Tuning an antibody against a Gordonia endonuclease

The target was an endonuclease from Gordonia, or possibly one domain of it: MAPSLFDNVIKWIRAGYPEGIPASDYPPLLALLTPLLSESEITDVVLGLALEHGTDTPATPERIRDAIHAVTEQSPSEDAIRQVSARLAAAGWPLTDHVKVSE

The starting binder was an antibody Fv with a heavy and a light chain: VH: EVQLVESGGGLVQPGGSLRLSCAASGFTFRLSYMNWVRQAPGKGLEWVGQIRIKSNDYTTHYAESVKGRFTISRDDSKNSLYLQMNSLKTEDTAVYYCARVNIKKSSSIDYWGQGTTVTVSS VL: DIVMTQTPLSLSVTPGQPASISCKSSQSLVYLVGTTELNWVLQKPGQSPQRLIYEVSNRDSGVPDRFSGSGSGTDFTLKISRVEAEDVGVYYCMQDKDDITFGQGTKLEIK

Co-folded model of the target and the binder:
């Protein structure tokens, strides 16, 4: 009934990336999403975004899960995560206070 | 091309049951929230309920007027949405529309089917 | 439930003249990222509803630019700068911030 965290994440990403997400920002974005959403939710967010922008590289659920696992095993740099987090915070992402970023 | 085709409407007596179907094509059905919206003869639009996607555990929401009597379900392998209507009342008489929400653009209904007519009368 | 109230409920307009429809919500429709979850839907005679405008002011593809939406918070307006015969139908405001609710509808006729 009330907006879910899943719906909020979709809206915040759209607000932070109105022209689409650059390839370099996907790993830090996935790192920020992993503590908030299930793997299946993250997969559907990414698939929905890929379909919206009409990428010439087909995204599959398997490839997205592999990317999530890659980020889980070896995190992007703290600077990359901080830059994506700051961009989402400027777009109204209220959950930045709940994501511990090492300063 | 996006298509939503409702079926299963008909005449039913008060207290009866009816099951509506909606066949979807031309879009990624499993990534869309799906809704039922109805319109009584000569009246405005009334939202009936919504079902979300598999990663959201197929969570359902209903208007108060239909809670406990109507059940929304979906079969993503068949690109199909369903509305099971039980304990039907004369005030359930309406055209029933299947409606899509494009979750990536807005949480708003952006496409409507042609509707199927349900008449509940003695 | 968020109640949506439209005025007027009926509007008769000479072709080429402007039309304006007001919609008020019982609660703010502002969402967490500052988007406002107000939409306009048109149902032409004998047809299914179709979305015209989402998030207050964004026209759907194929919607003529004579349609414009505006407003904030709880007060919203749909304007048609020059009404044409094809604009006849019933206009609904619709909120999708908390479930979905519609206004009562505004019937637009040509006089």
């Amino acid at each position: 009934m009330a907006p879910s965290l899943f719906d909020n994440v979709i809206k915040w990403i759209r607000a932070g990336y109105p022209e689409g997400i650059p390839a370099s920002d996907y790993p830090p974005l996935l790192a920020l999403l992993t503590p908030l959403l299930s793997e299946s939710e993250i997969t559907d967010v990414v698939l929905g975004l890929a379909l919206e922008h009409g990428t010439d590289t087909p995204a599959t659920p398997e490839r997205i899960r592999d990317a999530i696992h890659a980020v889980t095993e070896q995190s992007p740099s703290e600077d990359a995560i901080r830059q994506v987090s700051a961009r989402l915070a400027a777009a109204g992402w209220p959950l930045t206070d709940h994501v511990k970023v090492s300063e | 091309e996006v298509q939503l085709v409702e079926s299963g409407g008909g005449l039913v007596q008060p207290g009866g049951s009816l099951r509506l179907s909606c066949a979807a094509s031309g879009f990624t059905f499993r990534l869309s929230y799906m809704n039922w919206v109805r319109q009584a003869p000569g009246k405005g639009l009334e939202w009936v309920g919504q079902i979300r996607i598999k990663s959201n555990d197929y969570t359902t929401h209903y208007a108060e007027s239909v809670k406990g009597r109507f059940t929304i379900s979906r079969d993503d392998s068949k690109n199909s949405l369903y509305l099971q209507m039980n304990s039907l009342k004369t005030e359930d008489t309406a055209v029933y529309y299947c409606a899509r929400v494009n979750i990536k653009k807005s949480s708003s209904i952006d496409y409507w089917g042609q509707g199927t007519t349900v008449t509940v009368s003695s | 439930d968020i109640v949506m109230t439209q005025t007027p409920l009926s509007l008769s307009v000479t072709p080429g003249q402007p039309a304006s429809i007001s919609c008020k919500s019982s609660q703010s429709l502002v969402y967490l990222v500052g988007t406002t979850e107000l939409n306009w839907v048109l149902q032409k005679p004998g047809q299914s509803p179709q979305r015209l405008i989402y998030e207050v002011s964004n026209r759907d593809s194929g919607v003529p630019d004579r349609f414009s939406g505006s407003g904030s918070g709880t007060d919203f307006t749909l304007k048609i700068s020059r009404v044409e015969a094809e604009d006849v139908g019933v206009y609904y405001c619709m909120q999708d911030k908390d479930d979905i609710t519609f206004g009562q509808g505004t019937k637009l006729e040509i006089k």

The site was mostly helical. The heavy chain met the target's hydrophobic Phe6, Ile10, Leu47 and Leu51 and its acidic Asp7, Asp44 and Glu52, while the light chain covered Met1, Asn8, Lys11 and Trp12. Binder residues are labelled heavy or light, all others belong to the target, and numbering is sequential along each chain. Every structure and effect reported here came from a computational prediction, and none was measured.

Round 1 tried heavy p.Arg30Tyr in CDR-H1, replacing an arginine that formed a salt bridge with target Asp44. With this mutation, the binder's predicted engagement with the target was impaired, and the starting design remained the baseline. The variant could not be placed reliably, but tyrosine has no positive charge, so loss of the salt bridge was a likely cause.

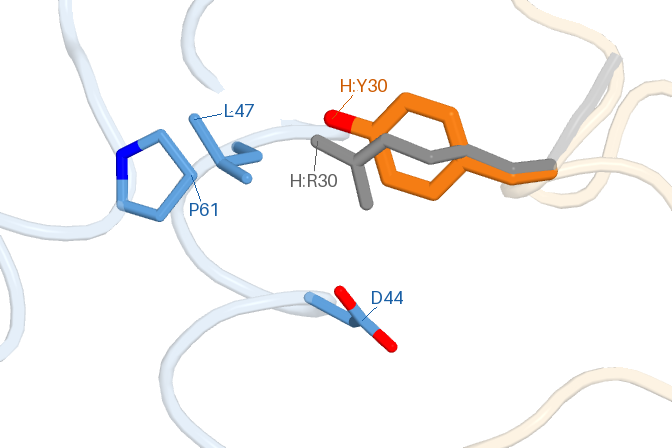
Heavy p.Arg30Tyr is overlaid on the baseline pose near target Asp44, Leu47 and Pro61, with the old side chain gray, the new one orange and target residues blue. Only one of the repeated predictions is pictured each time, with dashes for its possible hydrogen bonds; the discussion ignores those that don't recur across predictions.

Round 2 made heavy p.Ser55Leu in CDR-H2, where serine lay against Ser40 and Glu41 and hydrogen-bonded to Asp44. Think of it as a downgrade to predicted binding. No dependable structure emerged, though a leucine side chain cannot make that bond and may have been too bulky for this polar spot.

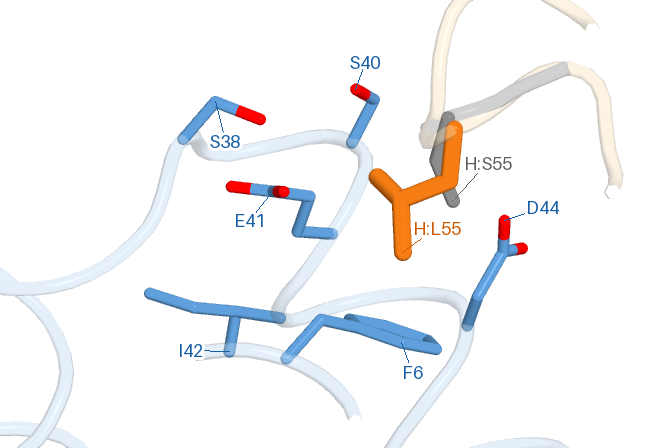
Heavy p.Ser55Leu is overlaid on the baseline pose beside target Ser40, Glu41 and Asp44.

Round 3 combined heavy p.Lys105Tyr/light p.Tyr31Asn. The CDR-H3 lysine had a backbone hydrogen bond to Arg14, while the CDR-L1 tyrosine touched Pro3 and Lys11 and hydrogen-bonded to Asn8. The computed binding outcome, compared with the baseline, was a loss. With two mutations and an uncertain pose, this round could not apportion the blame.

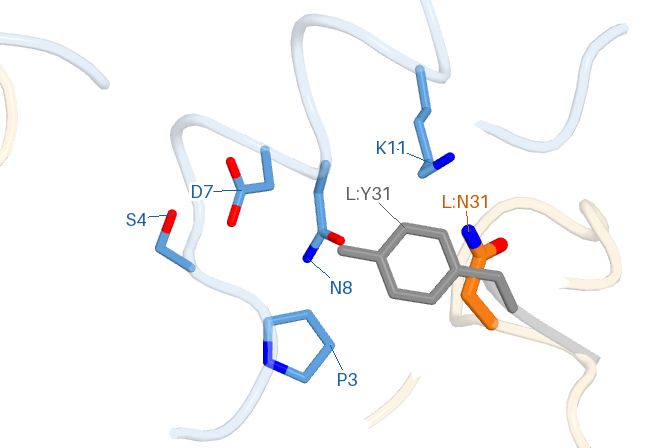
Light p.Tyr31Asn is overlaid on the baseline pose near target Pro3, Asn8 and Lys11.

Round 4 paired heavy p.Ser55Leu/light p.Val33Thr, changing the serine bonded to Asp44 and a CDR-L1 valine resting on Trp12. When it came to this pair, modelled binding got worse. The new contacts were unclear, and since the leucine had already hurt on its own, little could be concluded about the threonine.

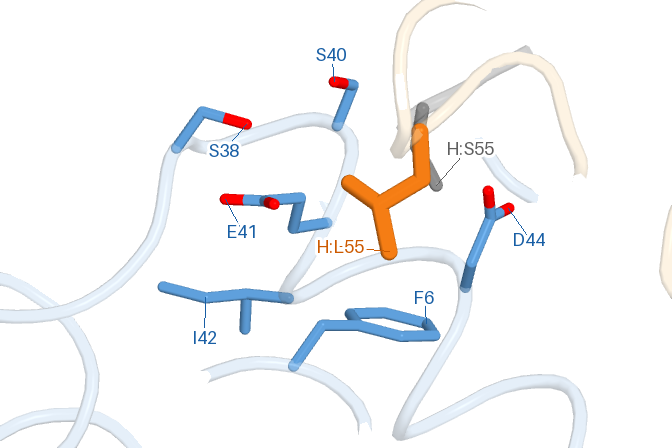
Heavy p.Ser55Leu is laid onto the baseline pose among target Phe6, Ser40, Glu41 and Asp44.

Round 5 returned to the arginine paired with Asp44, this time with heavy p.Arg30Phe. Once the binder took on phenylalanine, its expected engagement was impaired. There was no trustworthy pose to inspect, but two aromatic replacements had now fallen short, suggesting that a ring could not make up for the missing charge.

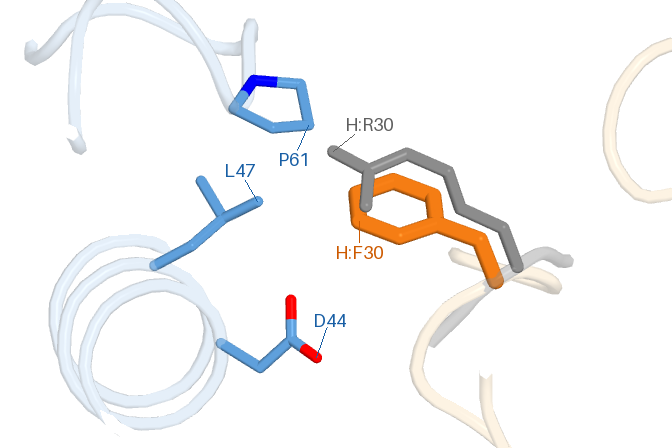
Heavy p.Arg30Phe is shown with target Asp44, Leu47 and Pro61.

Round 6 tested heavy p.Asn56Val, at a CDR-H2 asparagine that leaned on Phe6. It amounted to a downgrade in predicted binding. Valine might seem a natural neighbour for an aromatic ring, and without a settled structure the contacts did not explain the result.

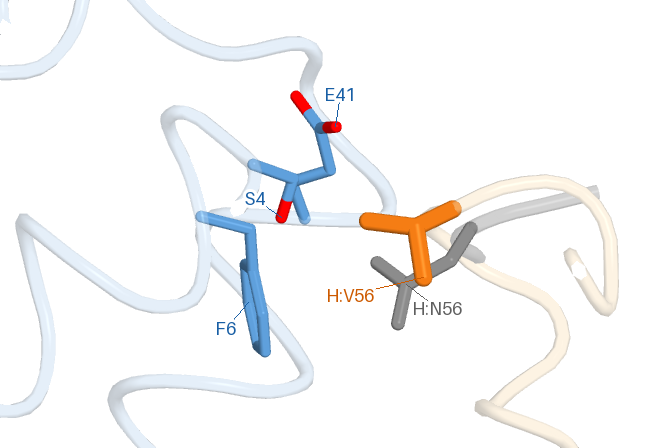
Heavy p.Asn56Val is shown with target Ser4, Phe6 and Glu41.

Round 7 introduced light p.Glu37Asp, shortening a CDR-L1 side chain that formed a salt bridge with Lys11. Against the baseline, the modelled binding outcome was a loss. The geometry was left uncertain, but aspartate is one carbon shorter and may have reached the lysine less easily in this version of the loop.

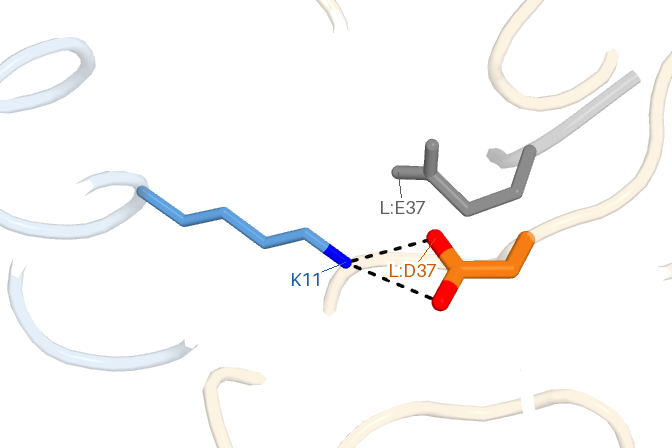
Light p.Glu37Asp is shown beside target Lys11.

Round 8 took light p.Tyr31Asn alone, removing the ring that contacted Pro3, Asn8 and Lys11. Here, predicted binding got worse. No reliable pose was available, but asparagine plausibly gave up the tyrosine's packing without offering a strong interaction in return.

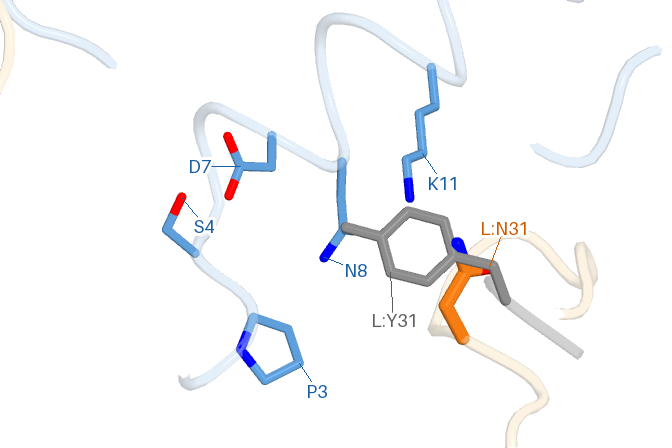
Light p.Tyr31Asn is shown with target Pro3, Asn8 and Lys11.

Round 9 placed heavy p.Ser55Tyr at the serine next to Ser40, Glu41 and Asp44. With tyrosine there, engagement was predicted to be impaired. The complex was too uncertain to read, but a hydroxyl alone was apparently not enough. As with leucine, size was the likely problem.

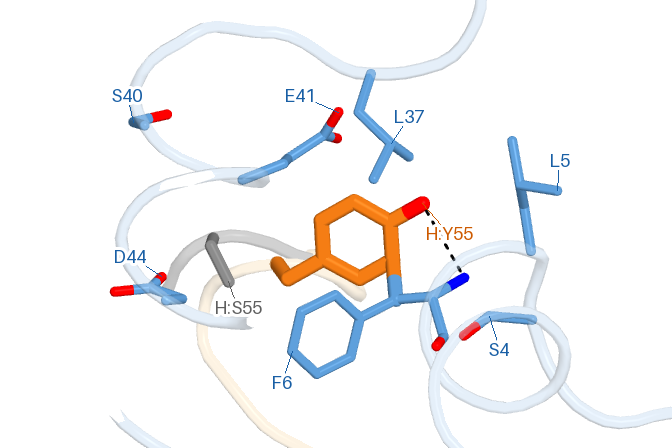
Heavy p.Ser55Tyr is shown with target Phe6, Ser40, Glu41 and Asp44.

Round 10 combined light p.Tyr31Asp/p.Asp98Leu. The tyrosine lay against Pro3 and Lys11 and bonded to Asn8, while the CDR-L3 aspartate only grazed Met1 and Ala2. Think of this pair as an upgrade to predicted binding, and both mutations entered the baseline.

Light Asp31 traded the ring's contacts for a salt bridge with Lys11, and light Glu55 lost its own bridge to that lysine. Light Leu98 remained at the fringe of Met1 and Ala2. The new charge pair could explain why aspartate fared differently from the similarly sized but neutral asparagine, although neither mutation in this pair was tested alone.

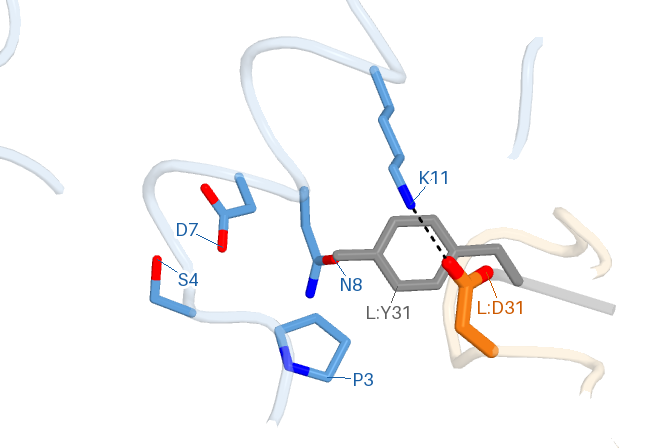
Light p.Tyr31Asp is shown with target Pro3, Asn8 and Lys11.

Round 11 made heavy p.Asn56Tyr/p.Lys104Gln. In the starting structure, the asparagine touched Phe6, and the CDR-H3 lysine lay against Gly48 and Glu52 with a backbone hydrogen bond to Arg14. Relative to the new baseline, the computed binding outcome was a large loss. No credible pose resulted. Crowding near Phe6 or removal of a positive charge near Glu52 could have contributed, but the two could not be separated.

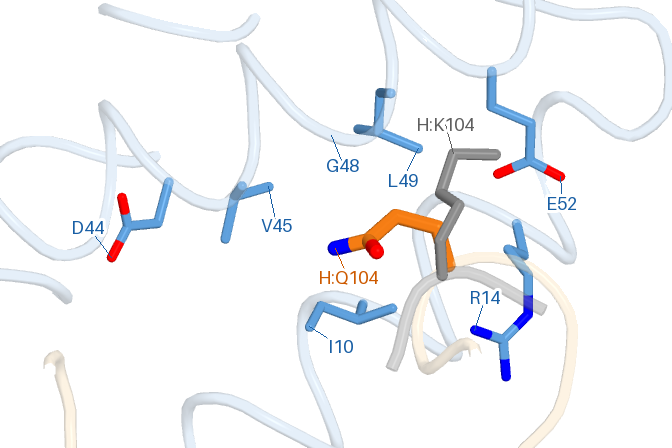
Heavy p.Lys104Gln is shown with target Arg14, Gly48 and Glu52.

Round 12 tried light p.Val33Ile, at a valine that now touched both Lys11 and Trp12. For this mutation, modelled binding got much worse. Isoleucine adds just one carbon, so the result hinted at a tight fit, though there was no firm structure to confirm it.

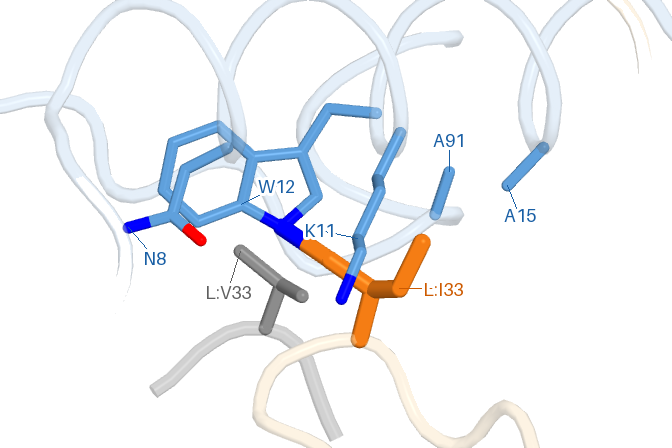
Light p.Val33Ile is shown with target Asn8, Lys11 and Trp12.

Round 13 joined heavy p.Lys105Gln/light p.Val33Met. In this baseline the lysine only brushed Arg14 and Glu52, while the valine sat against Lys11 and Trp12. When the binder took on both, its predicted engagement was severely impaired. The new contacts could not be assigned. A longer side chain at light position 33 may again have been hard to fit, but the glutamine could also have mattered.

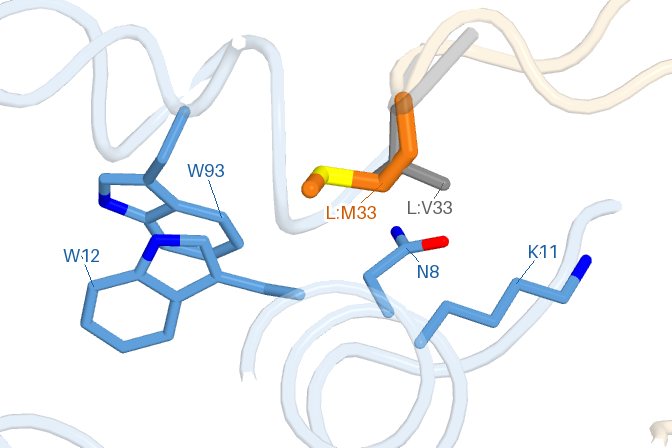
Light p.Val33Met is shown with target Asn8, Lys11, Trp12 and Trp93.

Round 14 tested light p.Leu32Ser, at a CDR-L1 leucine that by then made only glancing contact with Asn8. It counted as an upgrade to expected binding and was carried forward. The serine hydrogen-bonded to Asn8, while heavy Ile103 lost its packing against Phe6. A small polar group probably suited the target's amide better than a loosely placed hydrophobic one.

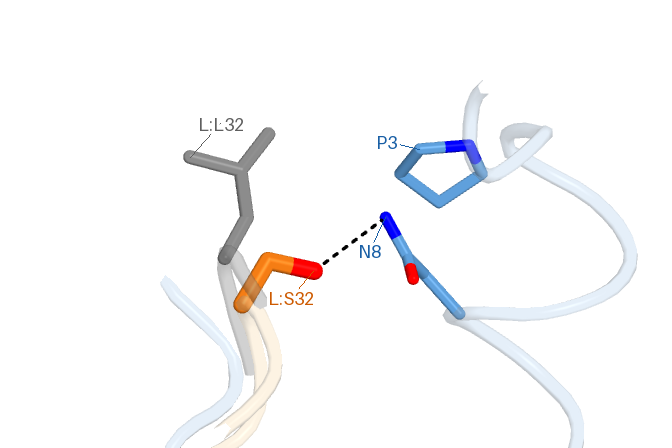
Light p.Leu32Ser is shown with target Pro3 and Asn8.

Round 15 introduced heavy p.Lys104Phe, at a lysine whose contact in this baseline was with Glu52. The predicted binding outcome was a large gain, and the mutation joined the baseline.

The phenylalanine settled against Ile10, Asp44, Val45, Gly48 and Leu49, although heavy Ile103 lost a backbone hydrogen bond to Arg14. Glycine has no side chain, so Gly48 likely left a hollow on the helix, bordered by hydrophobic neighbours. A flat, nonpolar ring could bury that surface far more readily than a charged lysine.

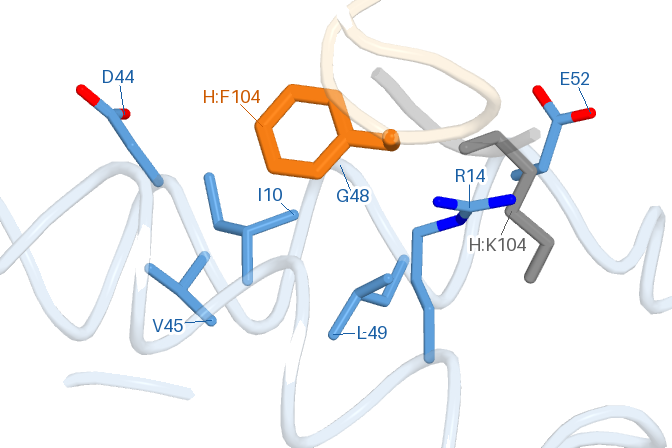
Heavy p.Lys104Phe is shown with target Ile10, Asp44, Val45, Gly48 and Leu49.

Round 16 applied light p.Glu37Asp to the updated baseline, where the glutamate still paired with Lys11. This time, modelled binding stayed about where it was, and the mutation was not kept. Aspartate preserved the salt bridge. The same change had hurt in round 7, so the mutations adopted since may have made the interface more forgiving.

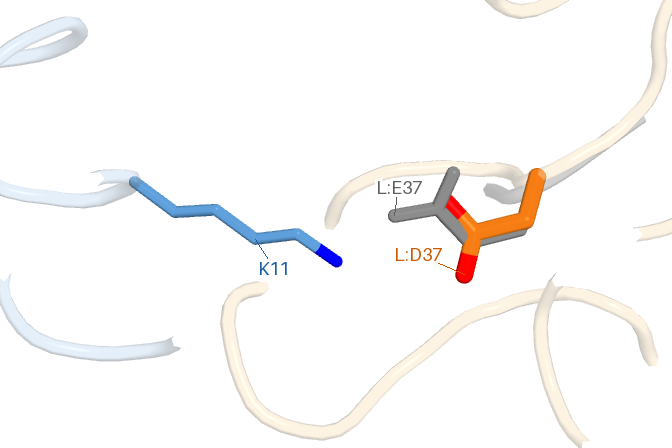
Light p.Glu37Asp is shown next to target Lys11.

Round 17 made light p.Asp31Tyr/p.Asp99Trp. The first aspartate formed a salt bridge with Lys11, and the second, in CDR-L3, hydrogen-bonded to the backbone of Met1. With both mutations, predicted engagement was roughly preserved, and the baseline stood.

Light Tyr31 touched Pro3, Asn8 and Lys11 and regained its hydrogen bond to Asn8, while heavy Ser107 gained one to Lys11. Light Trp99 lay against Met1, but heavy Trp47, Gln50 and His61 all lost contact with that residue. The gains and losses may simply have cancelled.

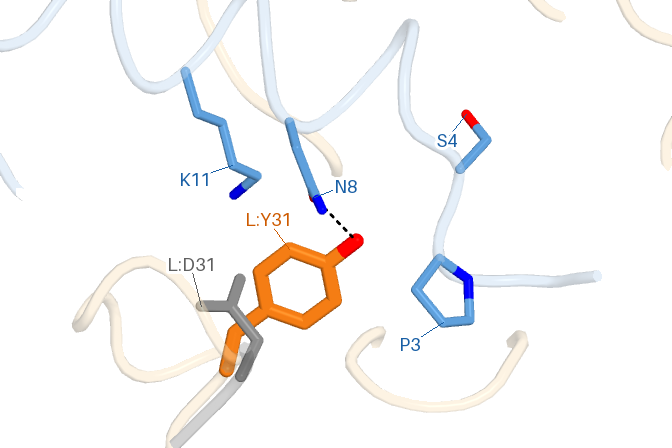
Light p.Asp31Tyr is shown with target Pro3, Asn8 and Lys11.

Round 18 combined heavy p.Ser55Asp/p.Lys105Trp. The serine touched Ser40 and Glu41 and bonded to Asp44, and the lysine had a backbone hydrogen bond to Arg14. Think of the pair as a downgrade to computed binding, so neither was kept.

Heavy Trp105 retained the backbone bond and touched Glu52 and His53, and heavy Asn102 and Phe104 also gained packing against Glu52. Heavy Asp55 contacted Phe6, Glu41 and Asp44, bringing its negative charge close to two others. Meanwhile, heavy Ile53 lost its contact with Asp44, heavy Asn56 its contact with Phe6, and light Asp99 its bond to Met1. Charge repulsion was a plausible cause, though the tryptophan could not be ruled out.

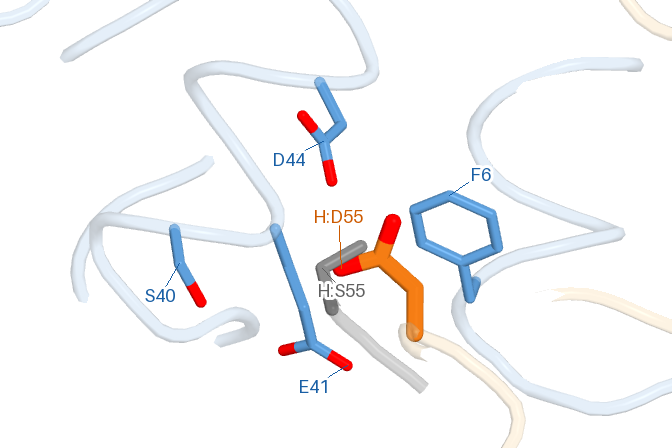
Heavy p.Ser55Asp is shown with target Phe6, Ser40, Glu41 and Asp44.

The best design overall was the baseline set in round 15: VH: EVQLVESGGGLVQPGGSLRLSCAASGFTFRLSYMNWVRQAPGKGLEWVGQIRIKSNDYTTHYAESVKGRFTISRDDSKNSLYLQMNSLKTEDTAVYYCARVNIFKSSSIDYWGQGTTVTVSS VL: DIVMTQTPLSLSVTPGQPASISCKSSQSLVDSVGTTELNWVLQKPGQSPQRLIYEVSNRDSGVPDRFSGSGSGTDFTLKISRVEAEDVGVYYCMQDKLDITFGQGTKLEIK

It carried heavy p.Lys104Phe and light p.Tyr31Asp/p.Leu32Ser/p.Asp98Leu. Its predicted binding was far better than that of the starting design, and its interface was modelled with confidence.

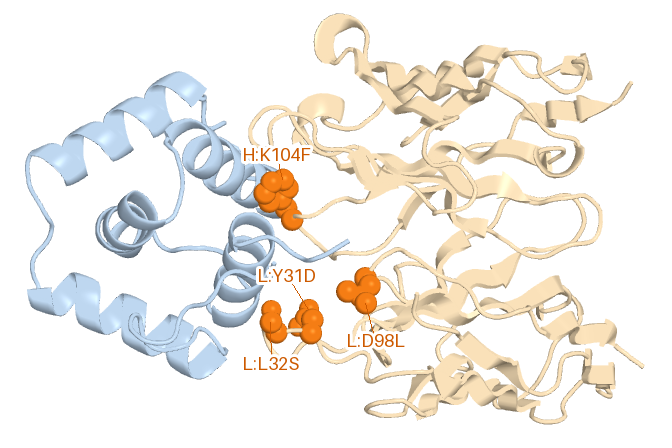
The whole final complex is shown with the target pale blue, the binder pale orange and the side chains that differ from the start as orange spheres.

The predictions most clearly favored a hydrophobic ring at heavy position 104, against target Ile10, Val45, Gly48 and Leu49. Around Asp44, they favored a positive arginine at heavy 30 and a small hydrogen-bonding serine at heavy 55, with asparagine kept at heavy 56 beside Phe6. Heavy Tyr33 and Arg52 held Asp7, and heavy Ile53 and Ile103 covered Phe6, though none of these was varied.

On the light chain, the favored arrangement put acids at positions 31 and 37 around Lys11 and a compact valine at 33 against Trp12. Tyrosine remained a reasonable option at light 31, at least alongside light Trp99. Serine was preferred to leucine at light 32, although its bond to Asn8 was not among the final design's contacts, and the contribution of light Leu98 stayed unresolved.

The predictions argued against aromatics at heavy 30, bulk and probably negative charge at heavy 55, valine at heavy 56, asparagine at light 31, and side chains larger than valine at light 33. Overall, they favored adding nonpolar bulk at the hydrophobic patch around Gly48 while keeping well-matched polar partners for Asp44 and Lys11.